# Side-chain swaps in a nanobody against a Saprolegniaceae thioesterase

The target is a thioesterase from Saprolegniaceae.

Target sequence: MTIPRVMWNMLSGVVRRRVNKPAPGCLMDRPSIWKTRIGFIDTDLNVHLNNASYLTQMELAIWYAVAHTGILDRVLAKRWYFLIGSQAIRYRHQIPPLRPIEVHTQTIYWDDTWVYLQARFVCPGTGKLYAEGLSRITLRHGRDTVHPTNMFDVVYQVETGEKQYVQPEMPDVIRDYLAWDASSAVSMKEYALEPTPRLPLTSSFNLPWEKL

Starting nanobody, numbered sequentially along the chain: QVQLVESGGGSVQAGGSLRLSCAASGSTSKIEVMGWFRQAPGKEREGVAALLTWNDKPYYADSVKGRFTVSLDNAKNTVYLQMNSLKPEDTALYYCAAKERGWGGYLDPSNYDYWGQGTQVTVSA

Here is the predicted structure of the unmutated complex.
Amino acid sequence: MTIPRVMWNMLSGVVRRRVNKPAPGCLMDRPSIWKTRIGFIDTDLNVHLNNASYLTQMELAIWYAVAHTGILDRVLAKRWYFLIGSQAIRYRHQIPPLRPIEVHTQTIYWDDTWVYLQARFVCPGTGKLYAEGLSRITLRHGRDTVHPTNMFDVVYQVETGEKQYVQPEMPDVIRDYLAWDASSAVSMKEYALEPTPRLPLTSSFNLPWEKL
Amino acid sequence: QVQLVESGGGSVQAGGSLRLSCAASGSTSKIEVMGWFRQAPGKEREGVAALLTWNDKPYYADSVKGRFTVSLDNAKNTVYLQMNSLKPEDTALYYCAAKERGWGGYLDPSNYDYWGQGTQVTVSA
């Protein structure tokens, strides 16, 4: 189901680039804005955007953004690919079906390997924030990591070496996300060594979704 | 550092119009959003309108949609709020605010970094 939607949104971004090429710095200094509408296939039994579909929309918005900014052309020419290392999302408000929404995608941090994209799900009329998320993405060629600056030259529409890129100050949200990611990696390693961890028993308090 | 100065407030009868101005000065290059907020006596500050500075995309509270228009003059670093068809319920102290890139929605006052002193708007029945 996702492959046709990815291709459609890549095509949409390519067409939008031809009609209205973004100013230099889109996706970096300014968000890429992807306009979409929630379909019924994306809703749960309560007729609202289900939680898993947010991750799908974040991915589709990224494919639109890379097509719209021209990064896709570079990726295809160099035979590169993206790898998503992890994602996080915080929900604030439900999104009804057929409601037009905007997904704003913007780079908020990067290092020698990873680019951290913020996603905002907003109401086109009010700017009400429905949800906010992060995607941790790396660019690969075979087994090698491609440095993020290879994308930045495309975004800023400059030649290699013409612009110097300064790593931004790490936002608190990224520091905390990396802390979670590091703890998760330790937890996964501990499970692989001792696959039957002793968790709180059913007689102790459990979160509602774990015991419903 | 950004300084914001509002002007254009005053008294008007219901159905009338006012135009608020907010002049921004200082280090404005990192400002993502300019917004208008209001606070009536005994109520919390609420978002009225906001404008993305790079593409002039506006956002409006539902209570003002169709009546208020936000706009930006980049040459003067000034944002405007044209208020038409004013109602007594619009009576409040109106604040200009500016937001650097970050988290949160565009009409949420907790997300804004810089604030003006406010200008009073009074709408009589």
């Amino acid at each position: 189901m996702t492959i046709p939607r990815v291709m459609w949104n890549m095509l949409s971004g390519v067409v939008r680039r031809r009609v209205n090429k973004p100013a230099p710095g889109c996706l970096m200094d300014r968000p890429s804005i992807w306009k979409t509408r929630i379909g019924f296939i994306d809703t749960d039994l309560n007729v609202h955007l289900n939680n898993a579909s947010y991750l799908t929309q974040m991915e589709l918005a990224i494919w639109y953004a890379v097509a719209h900014t021209g990064i896709l052309d570079r990726v295809l020419a160099k035979r590169w690919y993206f790898l998503i290392g992890s994602q996080a999302i915080r929900y604030r408000h439900q999104i009804p079906p057929l409601r037009p929404i905007e997904v704003h995608t913007q780079t908020i941090y990067w290092d020698d390997t990873w680019v951290y994209l913020q996603a905002r799900f907003v109401c086109p009329g009010t700017g009400k924030l429905y949800a906010e998320g992060l995607s941790r993405i790396t660019l690969r060629h075979g087994r090698d990591t491609v440095h993020p600056t290879n994308m930045f030259d495309v975004v800023y529409q400059v030649e290699t070496g013409e612009k110097q890129y300064v790593q931004p100050e790490m936002p608190d949200v990224i520091r905390d996300y990396l802390a979670w990611d590091a703890s998760s990696a330790v937890s996964m390693k501990e499970y692989a060594l001792e696959p039957t961890p002793r968790l709180p028993l059913t007689s102790s308090f459990n979160l509602p979704w774990e015991k419903l | 550092q950004v300084q914001l100065v509002e002007s254009g407030g005053g008294s008007v009868q219901a159905g009338g119009s006012l135009r608020l101005s907010c002049a921004a000065s200082g280090s404005t290059s990192k400002i993502e959003v300019m917004g208008w907020f209001r606070q009536a006596p005994g109520k919390e500050r609420e978002g009225v309108a906001a404008l993305l500075t790079w593409n002039d995309k506006p956002y409006y509270a539902d209570s003002v949609k169709g009546r208020f228009t936000v706009s930006l003059d980049n040459a003067k670093n000034t944002v405007y709020l044209q208020m038409n068809s004013l109602k007594p319920e619009d009576t409040a102290l109106y604040y200009c605010a500016a937001k650097e890139r970050g988290w949160g929605g565009y009409l949420d006052p907790s997300n804004y970094d810089y604030w003006g002193q406010g200008t009073q708007v009074t709408v009589s029945a």

All structures and binding outcomes here are computed predictions, and none has been measured.

## Trial 1: G102P/D108E

What do G102P/D108E do in the nanobody's CDR3?

Result: Predicted affinity falls sharply. Gly102 only grazes target Arg120 beforehand, and Asp108 has no lasting contact. Proline may restrict the loop's backbone, but the variant has no reliable pose to show this.

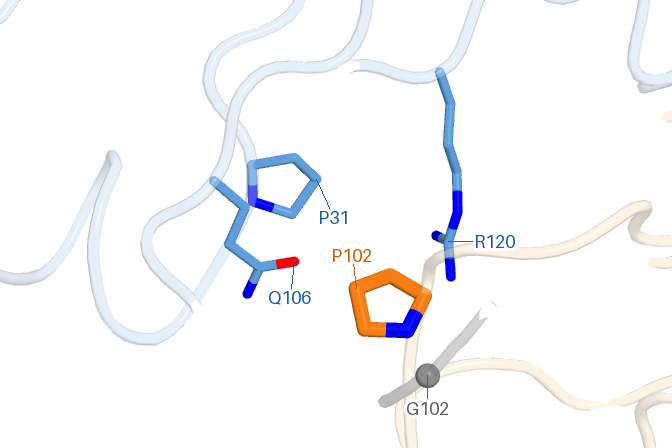
G102P on the earlier pose, near target Pro31, Gln106 and Arg120, with the old side chain gray, the new orange and target residues blue. Throughout, dashed lines are the polar contacts of just the one model drawn; the text follows the consensus of the predictions, so the two can differ.

## Trial 2: K57M/W103H

How does the starting design respond to K57M in CDR2 and W103H in CDR3?

Result: Predicted affinity drops steeply, leaving no trustworthy pose. Lys57 forms a salt bridge with target Glu102 and a hydrogen bond to target Pro124's backbone, which methionine cannot replace. Histidine also offers less surface than Trp103, which rests against target Ile108 and Gln118.

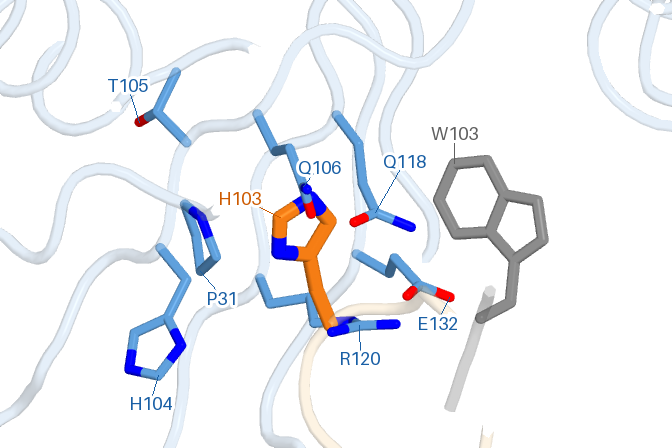
W103H on the earlier pose, near target Gln106, Gln118 and Arg120.

## Trial 3: L52F/Y59L

What follows from L52F/Y59L in CDR2?

Result: There is a large fall in predicted affinity. Leu52 only brushes target Ile33, while Tyr59 hydrogen-bonds to target Glu102 and covers the target's Pro124–Gly127 loop. Losing that flat ring may matter, though the variant cannot be placed with confidence.

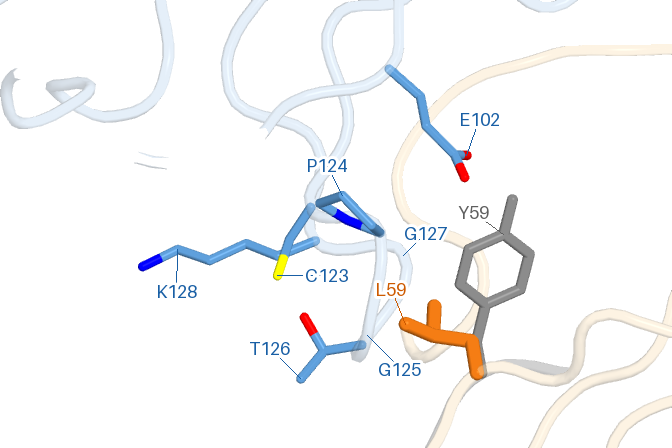
Y59L on the earlier pose, beside target Glu102 and Pro124–Gly127.

## Trial 4: L52T/G102L

And L52T in CDR2 with G102L in CDR3?

Result: Predicted affinity again falls far, so the starting design stays. The original residues touch the target only lightly, and no dependable pose emerges. Leucine might crowd the space near target Arg120, but the contacts do not settle it.

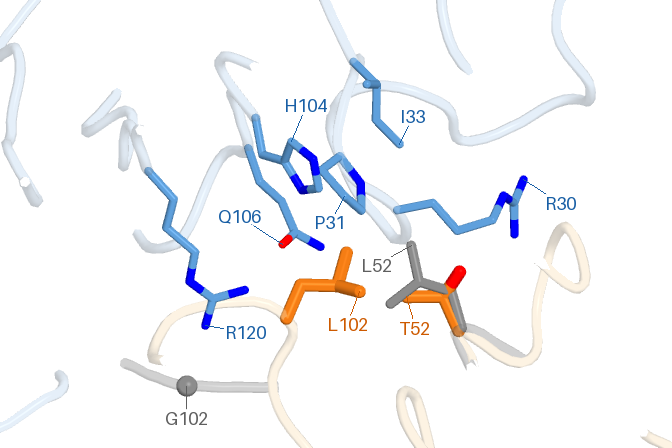
L52T/G102L on the earlier pose, near target Ile33 and Arg120.

## Trial 5: E32Q/S110E

What happens with E32Q in CDR1 and S110E in CDR3?

Result: Predicted affinity rises, making this the best design so far. Glu32 has no stable contact, whereas Gln32 hydrogen-bonds to the backbone of target Asp29. A neutral amide plausibly suits this acidic neighbor better. Position 110 makes no steady contact either way, and both swaps carry forward.

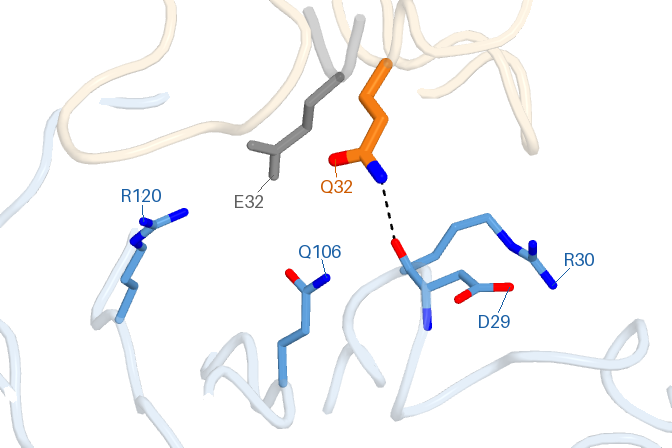
E32Q near target Asp29 and Arg30.

## Trial 6: Q32K/W54Y

How do Q32K in CDR1 and W54Y in CDR2 compare with the best design so far?

Result: They lower predicted affinity greatly, and the pose becomes uncertain. The swaps remove the amide that bonds to target Asp29 and shrink the ring lying against target Arg30 and Pro31. Either could be responsible.

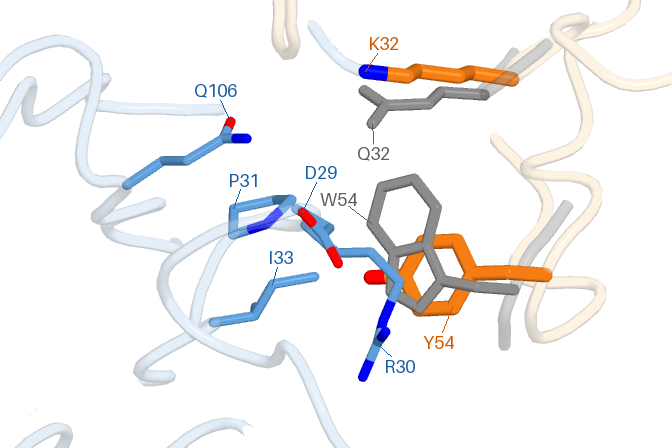
Q32K/W54Y near target Asp29, Arg30 and Pro31.

## Trial 7: W103F/G105I

What comes of W103F/G105I in CDR3?

Result: Predicted affinity falls. The nanobody adopts a different pose, with Phe103 keeping target Ile108 but trading Gln118 for Met28, Thr107, Trp110 and Pro168. Gly105 skims target Gly127 and Leu129, whereas Ile105 meets target Tyr156, Lys163 and Tyr165. The added bulk may not fit the original arrangement.

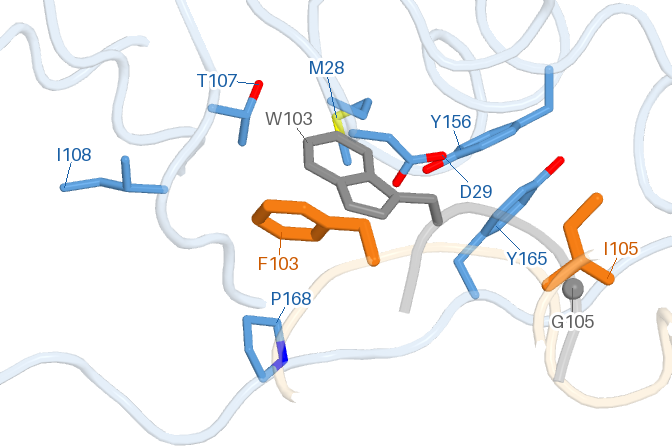
W103F/G105I, with the old binder laid onto the new pose, near target Met28, Ile108, Tyr156 and Tyr165.

## Trial 8: R101L/D108E

Where do R101L/D108E take CDR3?

Result: Predicted affinity goes up, and both swaps join the best design so far. Leu101 settles against target Gln106 and Ile108, which arginine only brushes, suggesting that an uncharged side chain suits this strand. Glu108 preserves a salt bridge that Asp108 by now makes with target Arg92. Gly102 gains a backbone hydrogen bond to target Gln118, and Trp103 reaches target Leu134. D108E also appears in trial 1, so proline looks the likelier cause of that fall.

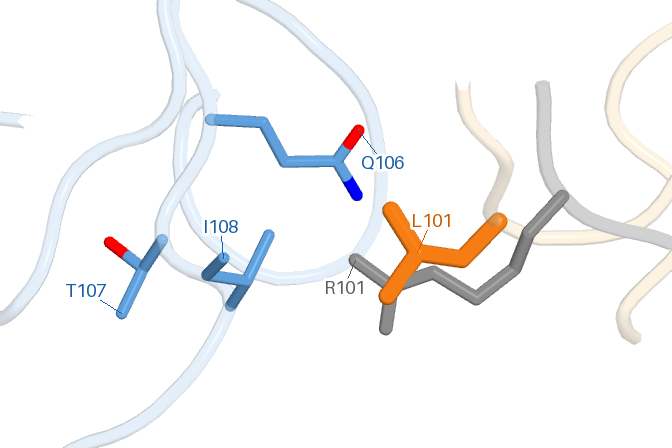
R101L beside target Gln106, Thr107 and Ile108.

## Trial 9: W54Y/G102D

What is the effect of W54Y in CDR2 with G102D in CDR3?

Result: Predicted affinity plunges, with no credible pose. Tyrosine may cover target Arg30 and Pro31 less well than tryptophan. Aspartate adds bulk and charge where Gly102's backbone comes close enough to bond to target Gln118.

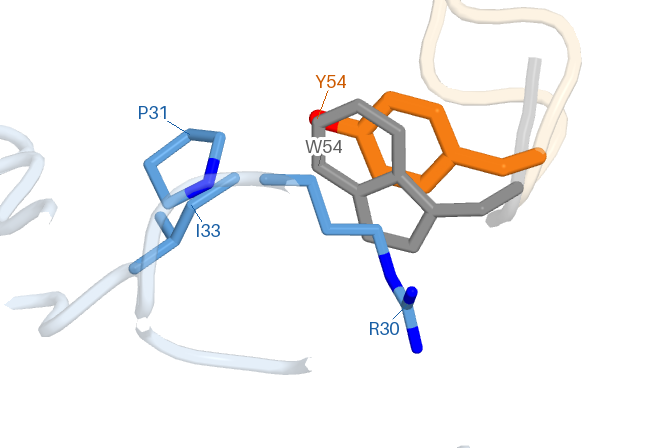
W54Y near target Arg30, Pro31 and Ile33.

## Trial 10: Q32N/W103Y

How do Q32N in CDR1 and W103Y in CDR3 fare?

Result: Predicted affinity falls a long way. Asn32 keeps the bond to target Asp29 but loses contact with Arg30. Trp103 by now sits among target Ile108, Gln118, Glu132, Leu134 and Val173, while Tyr103 merely grazes target Arg120.

Gly102's backbone bond shifts from target Gln118 to Arg120, Gly104 loses its bond to target Glu132, and Leu101 leaves target Ile108. This suggests that tryptophan anchors the surrounding loop.

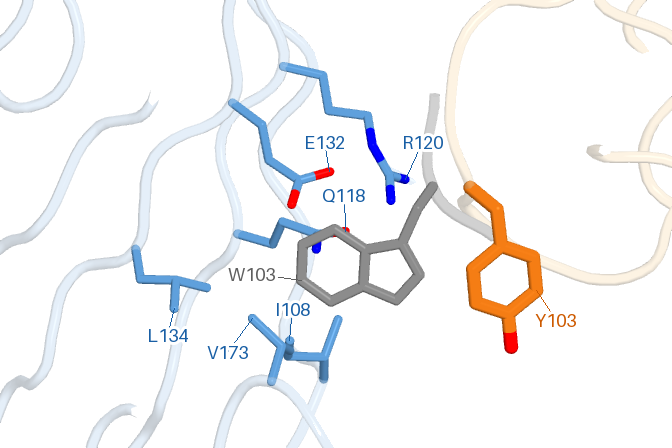
W103Y near target Ile108, Gln118, Arg120, Glu132 and Leu134.

## Trial 11: K99R/L107Y

What about K99R/L107Y in CDR3?

Result: The pair brings a steep fall in predicted affinity and no reliable pose. Lys99 lies at the edge of target Arg120, and Leu107 leans on target Thr126. Both replacements are larger, so crowding is possible, but the contacts do not identify a cause.

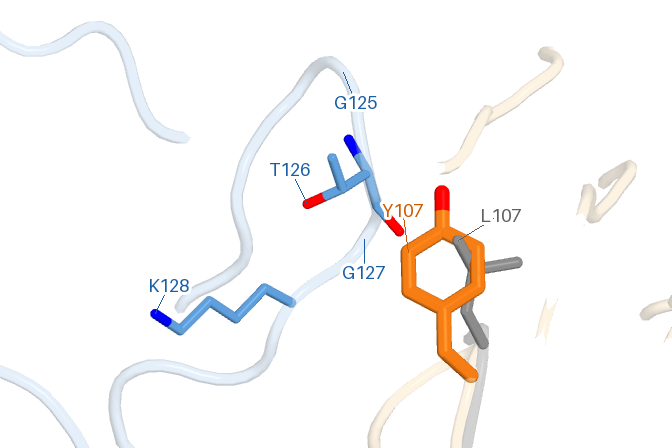
L107Y on the earlier pose, beside target Gly125–Lys128.

## Trial 12: Y59F/L101Q

What changes with Y59F in CDR2 and L101Q in CDR3?

Result: Predicted affinity rises, giving a new best design so far. Phe59 still covers target Pro124–Gly127 but lacks tyrosine's hydrogen bonds to target Glu102 and His104. Lys57 also loses its bond to target Pro124. Gln101 gives up target Gln106, stays against Ile108 and adds a hydrogen bond to Gln118. That bond may offset the losses, though neither swap is tested alone.

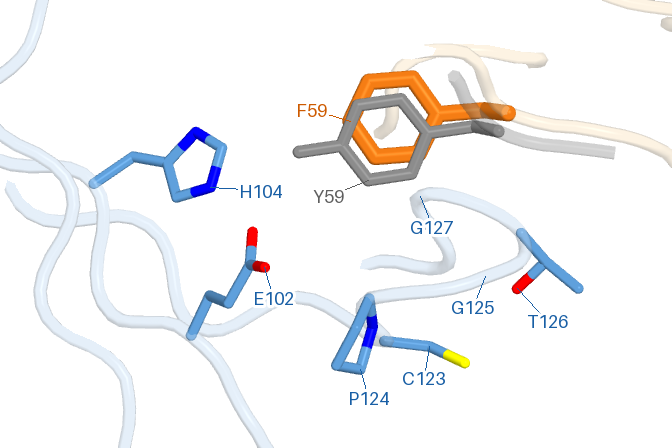
Y59F near target Glu102, His104 and Pro124–Gly127.

## Trial 13: Q101R/W103K

How does CDR3 respond to Q101R/W103K?

Result: Predicted affinity falls heavily, and the pose is unresolved. The swaps remove the amide bonded to target Gln118 and the ring against target Leu134 and Val173. Positive side chains probably suit this partly hydrophobic patch poorly, especially near target Arg120.

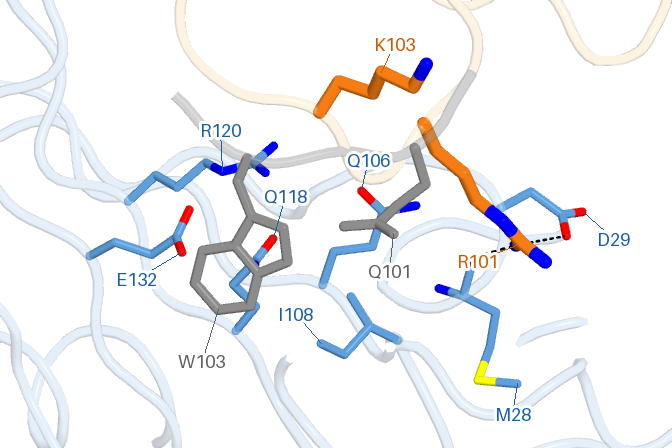
Q101R/W103K near target Ile108, Gln118, Arg120 and Glu132.

## Trial 14: F59Y/G102A

What do F59Y in CDR2 and G102A in CDR3 bring?

Result: A large drop in predicted affinity follows. Tyr59 regains its bond to target Glu102, as Lys57 does to target Pro124. Ala102, however, touches target Pro31 in place of glycine's backbone bonds to target Gln118 and Arg120. Trp103 moves from target Gln118 toward Arg120, Gln101 leaves target Ile108, and Gln32 releases target Asp29. Since earlier designs accommodate Tyr59, alanine's methyl group is the likelier disruption.

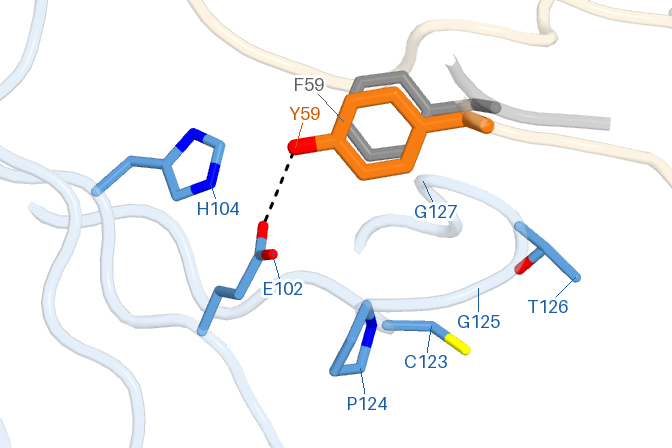
F59Y beside target Glu102, His104 and Pro124–Gly127.

## Trial 15: F59Y/W103K

And F59Y in CDR2 with W103K in CDR3?

Result: Predicted affinity falls sharply. Tyr59 and Lys57 recover the same bonds, but Lys103 lies against target Arg120, away from tryptophan's site. Gln101 loses target Ile108, and the backbone bonds from Gly102 to target Gln118 and Gly104 to target Glu132 disappear. The restored CDR2 bonds seem unable to compensate for a displaced CDR3.

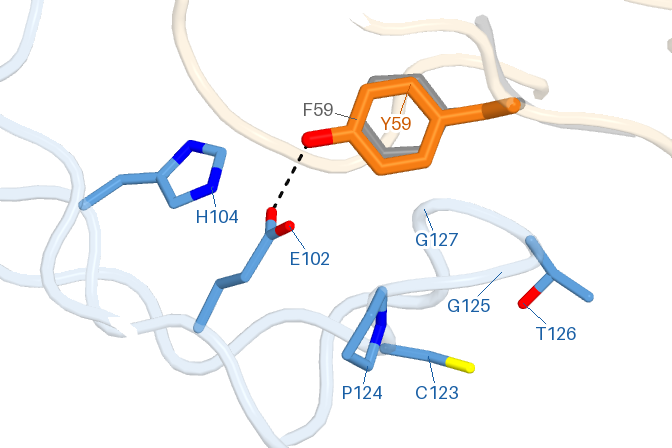
F59Y with target Glu102 and the Cys123–Gly127 loop.

## The design with E32Q/Y59F/R101Q/D108E/S110E

The best design overall comes from trial 12. Its predicted affinity is far above the start's, and its interface is modelled with confidence.

Final sequence: QVQLVESGGGSVQAGGSLRLSCAASGSTSKIQVMGWFRQAPGKEREGVAALLTWNDKPFYADSVKGRFTVSLDNAKNTVYLQMNSLKPEDTALYYCAAKEQGWGGYLEPENYDYWGQGTQVTVSA

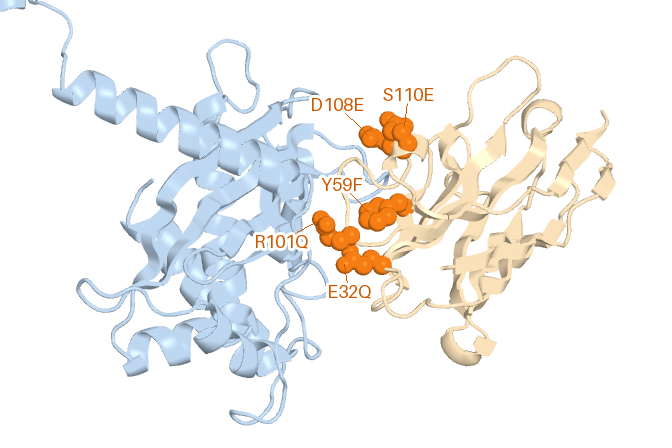
The final complex, with the target pale blue, the nanobody pale orange and side chains that differ from the start as orange spheres.

## What does this target want from a binder?

The predictions favor a CDR3 lying close against the target's strands. Tryptophan at 103 covers target Gln118, Glu132–Leu134 and Val173, while Gly102 and Gly104 bond through their backbones to target Gln118, Arg120 and Glu132. Position 101 seems best uncharged, with glutamine both touching target Ile108 and bonding to Gln118. Tyr106 bonds to target His104, Arg120 and Gly127, and an acid at 108 pairs with target Arg92.

Elsewhere, the predictions favor a neutral amide at 32 by target Asp29, tryptophan at 54 against target Arg30 and Pro31, and lysine at 57 for target Glu102. An aromatic ring at 59, apparently needing no hydroxyl, covers target Pro124–Gly127, while framework Tyr60 bonds backbone to backbone with target Gly125.

The predictions argue against adding a side chain at 102, replacing Trp103 or Trp54, and bringing more positive charge toward target Arg120, which already has the nanobody's Lys99 nearby. Because all swaps come in pairs, these preferences are inferences from recurring patterns and modelled contacts.